A minibinder against a TPM domain-containing protein from Gammaproteobacteria

Target sequence: GEQQPGALEAKSGAQLAVLLVPTTGDDSIEEYAVRTFEKWKLGQKKVDDGVLLLVAKNDRTLRIEVGYGLEEAITDVQAGRIISEQITPQFRQGYFYGGIQAGVDSLVQLIDAEKNPD

Starting binder sequence: EEEEMEIELPLGSNRSRIRIMRIEEDGQISFIIIFTLPRRPRKGASPEELEEILRVLRKALKMMVRRVLGE

Predicted structure:
Amino acid sequence: GEQQPGALEAKSGAQLAVLLVPTTGDDSIEEYAVRTFEKWKLGQKKVDDGVLLLVAKNDRTLRIEVGYGLEEAITDVQAGRIISEQITPQFRQGYFYGGIQAGVDSLVQLIDAEKNPD
Amino acid sequence: EEEEMEIELPLGSNRSRIRIMRIEEDGQISFIIIFTLPRRPRKGASPEELEEILRVLRKALKMMVRRVLGE
């Protein structure tokens, strides 16, 4: 069960990261995303409430990596829908900023809705 | 080599924070934004508070993307 320290840690804010790289090089985008989570310690240690939007511009790949503590707020289906419906259509039109903005807006709203349900 | 800009927004009971870093490794330049979302009370965020968060984040994203595109 949850401990009192866990409840205090849950009061801290979630983290959203956006990483833009030219390429992930020899790593898959999944491997790169995991290393990024570890390097920047995204999310609270015991809560793991971080999310990363990773875009490899020259590779034309992207990934939303969701920490365990946000999996209920941002499901695999929702992450895939954000990519296919919000981000990729803008990228195809040449609106790189617009795509990233749309993805980030969607992620923030999902996190906010989970942490503050009505 | 890293260049860091940090912006703090004193919203709600916790401060939100945006860290923007330009990272140069192995001849590649990348950018990361790390945004710490403010913790809210049990009720949903006020529309004004959420709009301010998104406005600041959009400005940071625009700046970062322009640098990535070489503008």

The binder's third strand paired with the target strand running from Ala14 to Leu20. Its second strand faced target Trp40, and its helix lay along the target helix bearing Tyr97, Val104 and Val108. All structures and rankings here were computed, and none was tested experimentally. Every substitution is in the binder, and each mutant was built on and compared with the running best, initially the starting design.

The first mutant, with arginine in place of Phe35 and glutamate in place of Arg40, ranked far lower. Phe35 had hydrogen-bonded through its backbone to target Leu16, and Arg40 had formed a salt bridge with target Asp112. No reliable pose emerged, perhaps because one charge entered a nonpolar seam while another was reversed beside an acid.

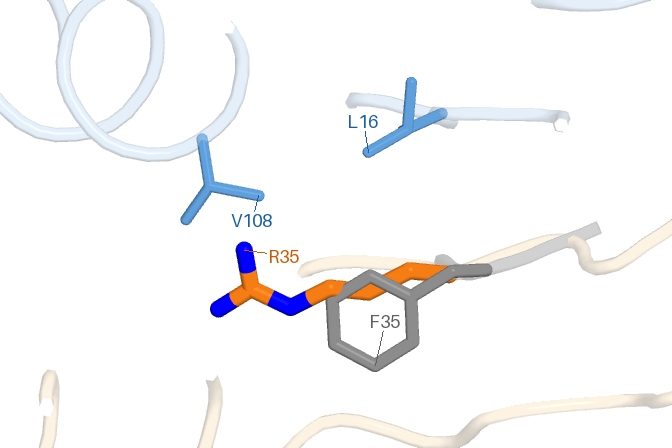
Arginine in place of Phe35 near target Leu16 and Val108, with the old side chain gray, the new orange and target residues blue. Dashes in these pictures mark polar contacts in a single prediction; the text counts only contacts that most of the models share.

Leucine in place of Ser30, methionine in place of Ile32, tryptophan in place of Ile33 and histidine in place of Thr36 ranked lower. The strand stayed paired, but His36 lost threonine's hydrogen bond to target Gln15. Trp33 reached target Val18 while binder Leu61 lost it, suggesting crowding.

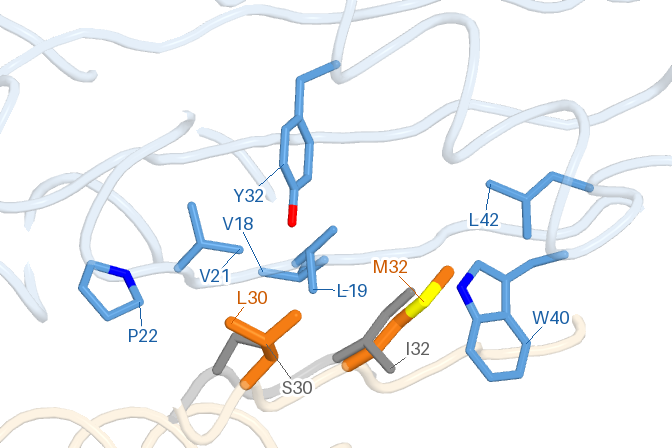
Methionine in place of Ile32 and leucine in place of Ser30, near target Leu19, Val21 and Trp40.

Tyrosine in place of Met21, alanine in place of Ile23, and phenylalanine in place of both Arg58 and Leu69 ranked higher and became the running best. Tyr21 stayed against target Trp40, which Ala23 no longer reached. On the helix, Phe58 gave up a salt bridge to target Asp105 but gained target Val104, and Phe69 added target Leu20. Broader nonpolar coverage plausibly helped.

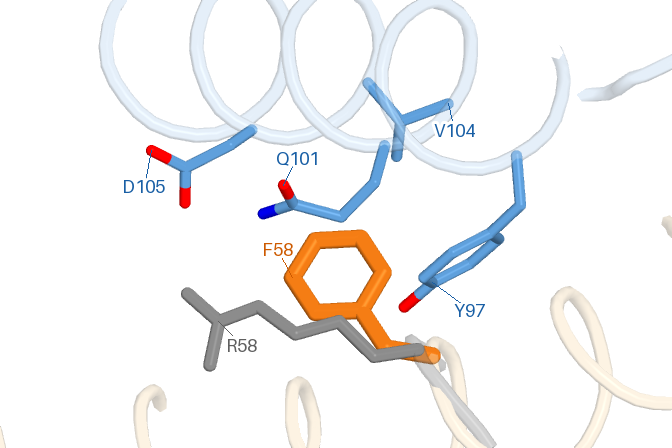
Phenylalanine in place of Arg58, beside target Tyr97, Gln101, Val104 and Asp105.

With valine in place of Ile32, glutamate in place of Leu37, arginine in place of Phe58 and glycine in place of Phe69, the design ranked lower. Glu37 traded packing on target Val108 and Ile111 for a probably repulsive position by target Asp112. Gly69 vacated the patch around target Phe96, and the pose shifted.

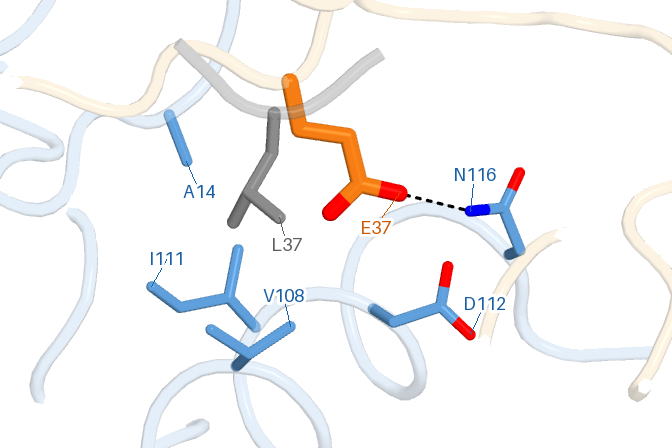
Glutamate in place of Leu37, near target Val108, Ile111 and Asp112.

Glutamate in place of Arg15, valine in place of Ile34, arginine in place of Lys43 and valine in place of Leu50 ranked lower. Each shed contacts: the loop residues left target Lys11, Ser12 and Asp118, while the shorter valines fell away from target Trp40 and Val108 respectively.

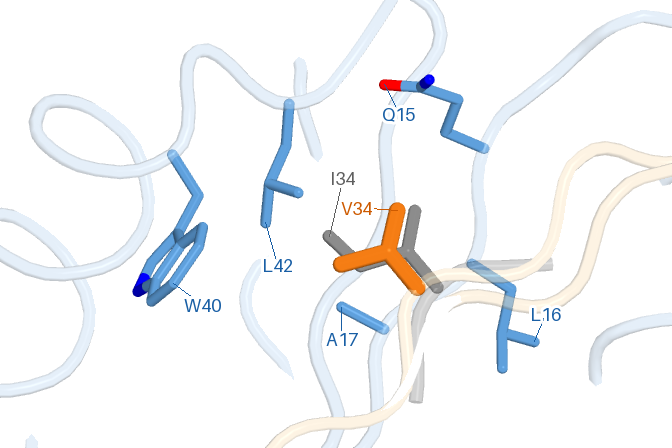
Valine in place of Ile34, near target Trp40 and Leu42.

A mutant carrying phenylalanine in place of Ile33, valine in place of Arg39, and alanine in place of both Leu37 and Leu50 ranked lower. Ala37 kept its backbone bond, but neither alanine reached target Val108, likely leaving nonpolar surface uncovered. Val39 lost arginine's contacts around target Ser12.

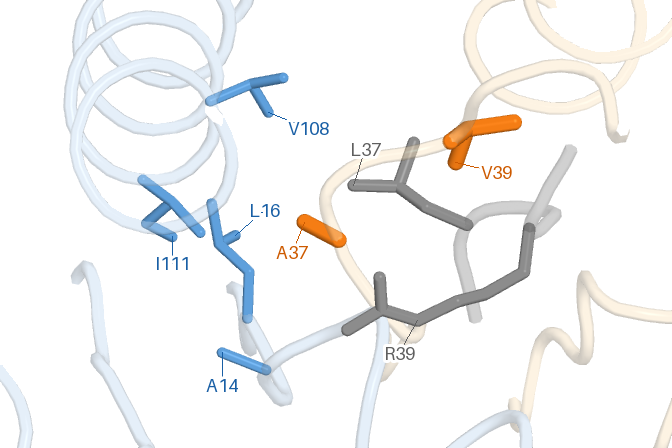
Valine in place of Arg39 and alanine in place of Leu37, with the old binder overlaid on the new pose, near target Ala14, Val108 and Ile111.

Glutamate in place of Gln28 and methionine in place of Ile32 ranked about level, and the running best stood. Glu28 preserved the hydrogen bond to target Asn58, and Met32 still covered target Leu19 and Trp40, so both seemed adequate stand-ins.

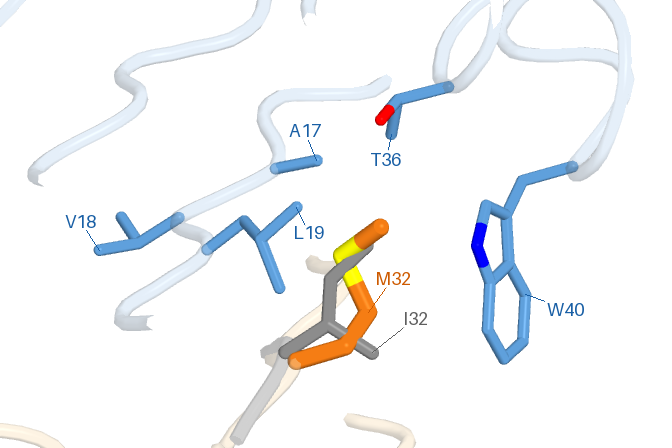
Methionine in place of Ile32, near target Ala17, Leu19 and Trp40.

Tyrosine in place of Ile33 with isoleucine in place of Phe69 ranked far lower. Ile69 lost target Leu20 and Phe96 and only grazed target Lys57. Tyr33 kept the backbone bond to target Val18, though its hydroxyl may have suited these nonpolar surroundings poorly.

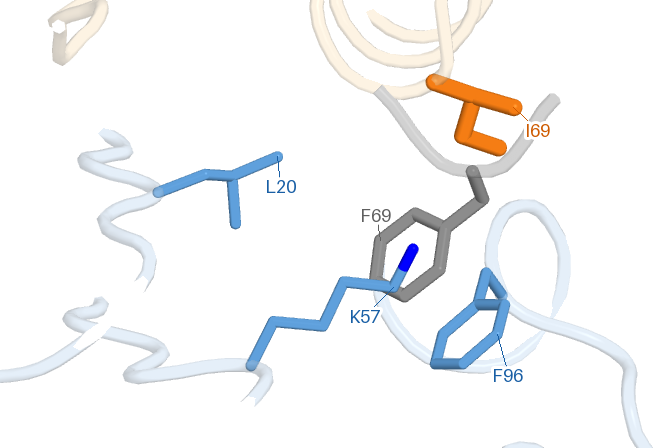
Isoleucine in place of Phe69, near target Leu20, Lys57 and Phe96.

Lysine in place of both Arg15 and Tyr21 ranked lower. Despite keeping the charge, Lys15 lost target Lys11 and Ser12. Lys21 still touched target Trp40, but a flexible chain probably matched that flat ring less well than tyrosine had.

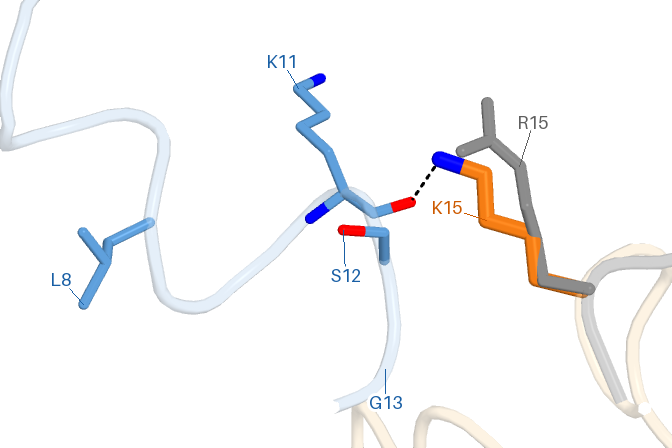
Lysine in place of Arg15, near target Lys11 and Ser12.

Valine in place of both Ile32 and Ile34 also ranked lower. Val32 lost target Ala17, and Val34 lost target Trp40 while touching target Gln15. Valine suits strands well, so the missing reach of one carbon at each position was the likelier cost.

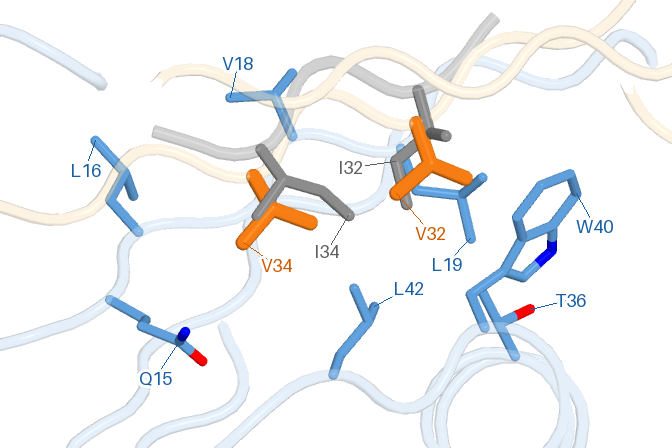
Valine in place of Ile32 and Ile34, near target Leu19, Trp40 and Leu42.

Isoleucine in place of Glu2 and leucine in place of Phe35 ranked higher, and both were carried forward. Their own contacts did not explain it: position 2 stayed off the target, and Leu35 kept the backbone bond to target Leu16. Nearby, binder Arg39 moved away from target Ser12 to engage target Ala14, Leu70 and the Gly69 backbone.

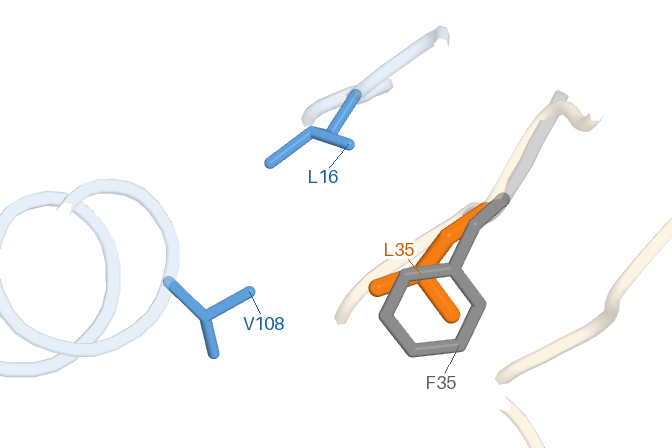
Leucine in place of Phe35, near target Leu16 and Val108.

Methionine in place of both Ile32 and Val65 ranked far lower. Both kept their partners, with Met65 against target Phe96, Tyr97 and Ile100, but binder Leu61 lost target Val18. Since Met32 had been tolerated earlier, the longer Met65 may have wedged the helix out of position.

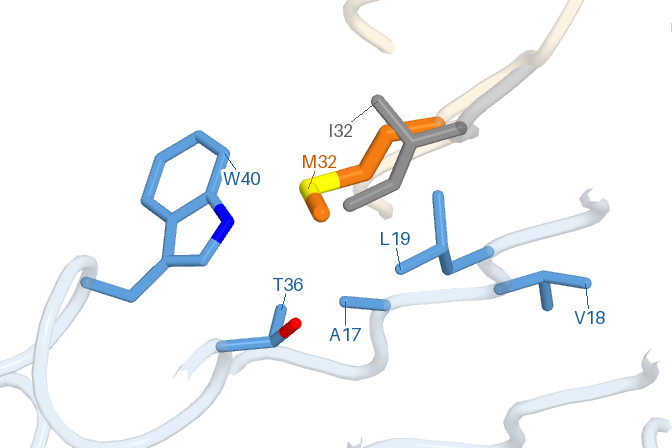
Methionine in place of Ile32, near target Ala17, Leu19 and Trp40.

Tyrosine in place of Arg42, glutamate in place of Leu54, valine in place of Leu57 and glutamine in place of Phe69 ranked far lower. Glu54 left target Val108 and sat near the like charge of target Asp105, while polar Gln69 abandoned target Leu20 and Phe96. The pose shifted, plausibly because both ends of the helix had lost nonpolar support.

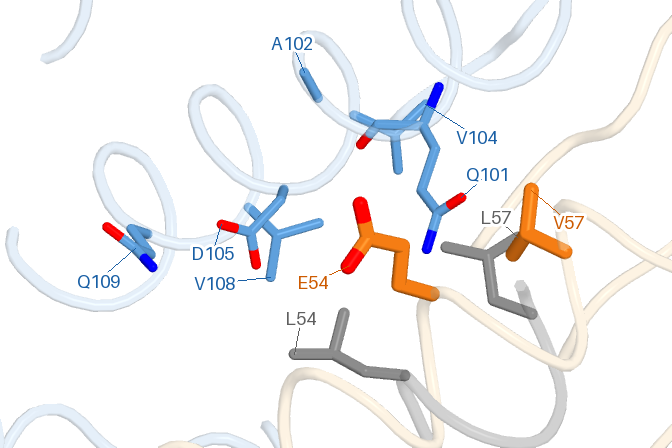
Glutamate in place of Leu54 and valine in place of Leu57, near target Val104, Asp105 and Val108.

Lysine in place of Tyr21, paired with arginine in place of Lys62, ranked lower. They retained target Trp40 and Tyr97 respectively, though binder Ile34 slipped off the tryptophan. Lys21 recurring in a lower-ranked mutant hinted that a ring served better there.

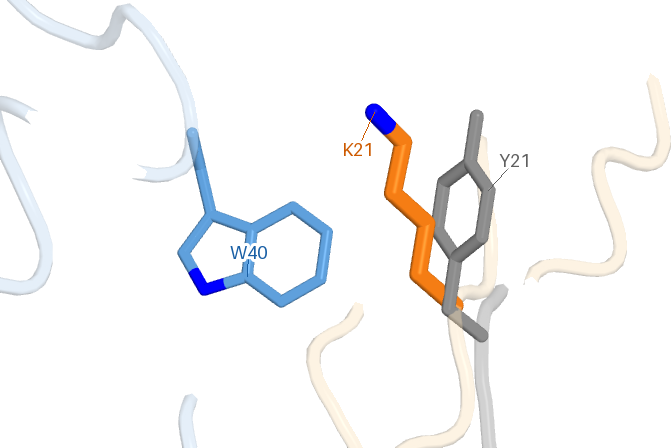
Lysine in place of Tyr21, beside target Trp40.

Methionine in place of Leu37, glutamate in place of Arg39, asparagine in place of Leu61 and serine in place of Glu71 ranked far lower. Reversing the charge at 39 removed salt bridges to target Asp49 and Glu114. Asn61 hydrogen-bonded to the backbone of target Tyr97 but lost target Val18, probably a poor exchange in a nonpolar site. Met37 gained packing, yet the pose moved.

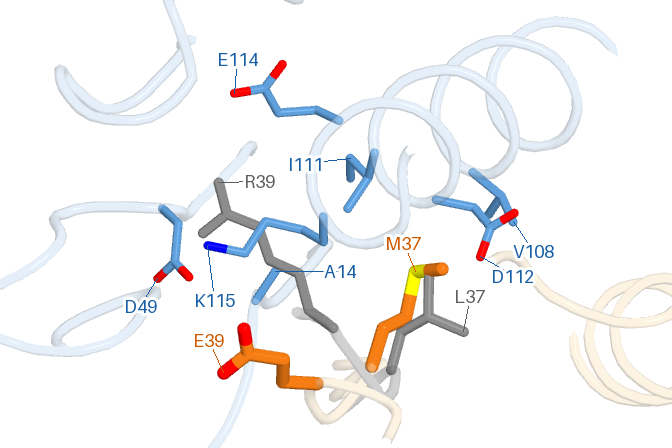
Methionine in place of Leu37 and glutamate in place of Arg39, near target Asp49, Ile111 and Glu114.

Valine in place of both Phe31 and Phe69 ranked lower. Both rings had rested on target Leu20, and neither valine packed there, presumably for lack of length. Val31 kept its backbone bond, and Val69 held only target Phe96.

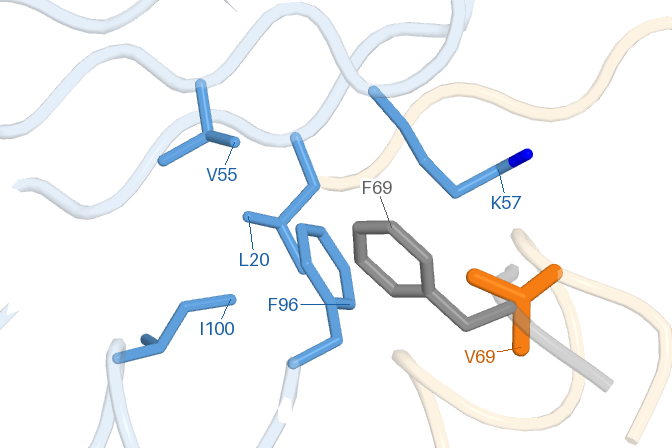
Valine in place of Phe69, near target Leu20, Lys57 and Phe96.

Tyrosine in place of Phe31, valine in place of Ile34, histidine in place of Arg42 and serine in place of Glu71 ranked lower. Tyr31 stopped packing on target Leu20, and Val34 again fell short of target Trp40. Positions 42 and 71 had little contact to lose.

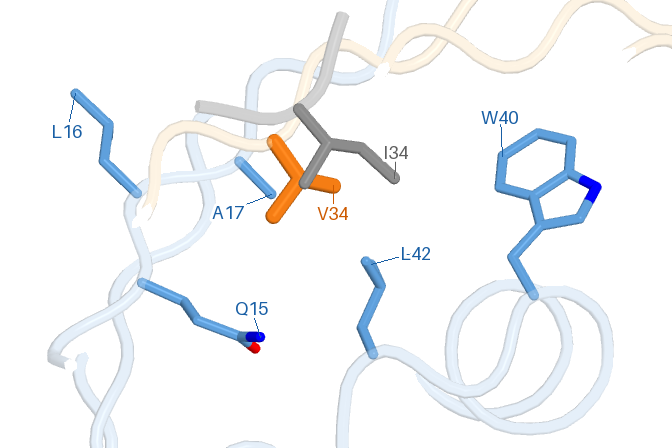
Valine in place of Ile34, near target Gln15, Trp40 and Leu42.

Phenylalanine in place of both Arg40 and Val68 ranked higher and became the running best. Arg40 had by then only brushed the target, whereas Phe40 packed on target Pro117. Phe68 kept target Leu20 and Lys57 and extended to target Val21 and Pro22. This coverage apparently outweighed binder Phe31 and Phe69 losing their packing on that leucine.

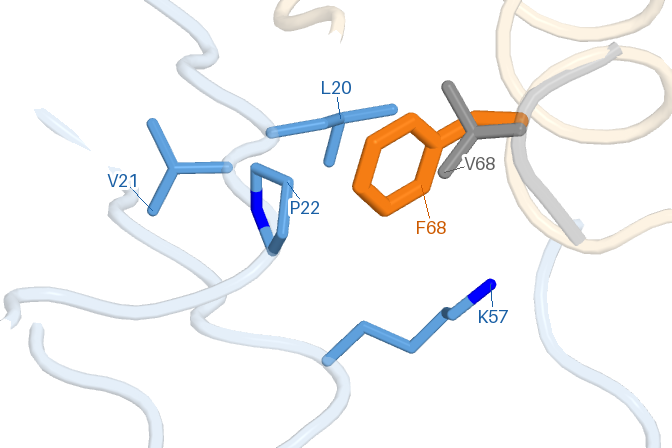
Phenylalanine in place of Val68, against target Leu20, Val21, Pro22 and Lys57.

That mutant was the best overall, ranking far higher than the starting design, with a confidently predicted interface. It carried Ile2, Tyr21, Ala23, Leu35, Phe40, Phe58, Phe68 and Phe69.

Final binder sequence: EIEEMEIELPLGSNRSRIRIYRAEEDGQISFIIILTLPRFPRKGASPEELEEILRVLFKALKMMVRRFFGE

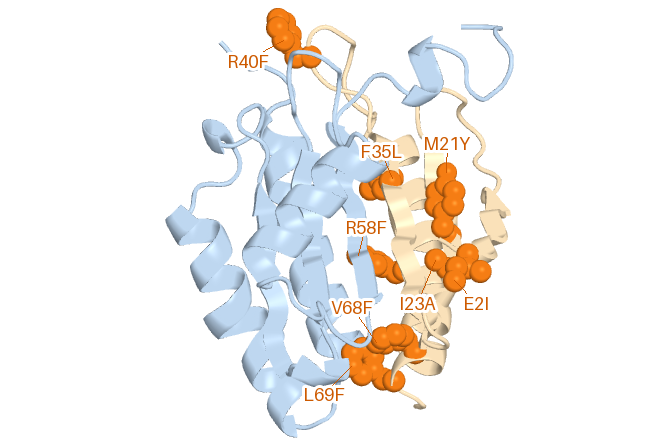
The final complex, with the target pale blue, the binder pale orange and side chains that differ from the start as orange spheres.

Substitutions always came in groups, so preferences at single positions remain inferences. The predictions favored a binder strand whose residues 31, 33, 35 and 37 paired by backbone with target Leu20, Val18, Leu16 and Ala14. Target Trp40 was best covered by tyrosine at binder 21 and isoleucines at 32 and 34, with methionine tolerated at 32. Leucines suited 35 and 37, threonine at 36 bonded to target Gln15, arginine at 39 met target Asp49 and Glu114, and phenylalanine at 40 reached target Pro117.

On the binder helix, the predictions favored leucines at 50, 54 and 61, compact valine at 65, and phenylalanines at 58, 68 and 69, covering the target from Val108 across to Phe96 and Leu20. They disfavored acids near the target's acids, charged or polar groups in the nonpolar seam, shortened side chains at 34 and 69, and extra bulk at 33 and 65.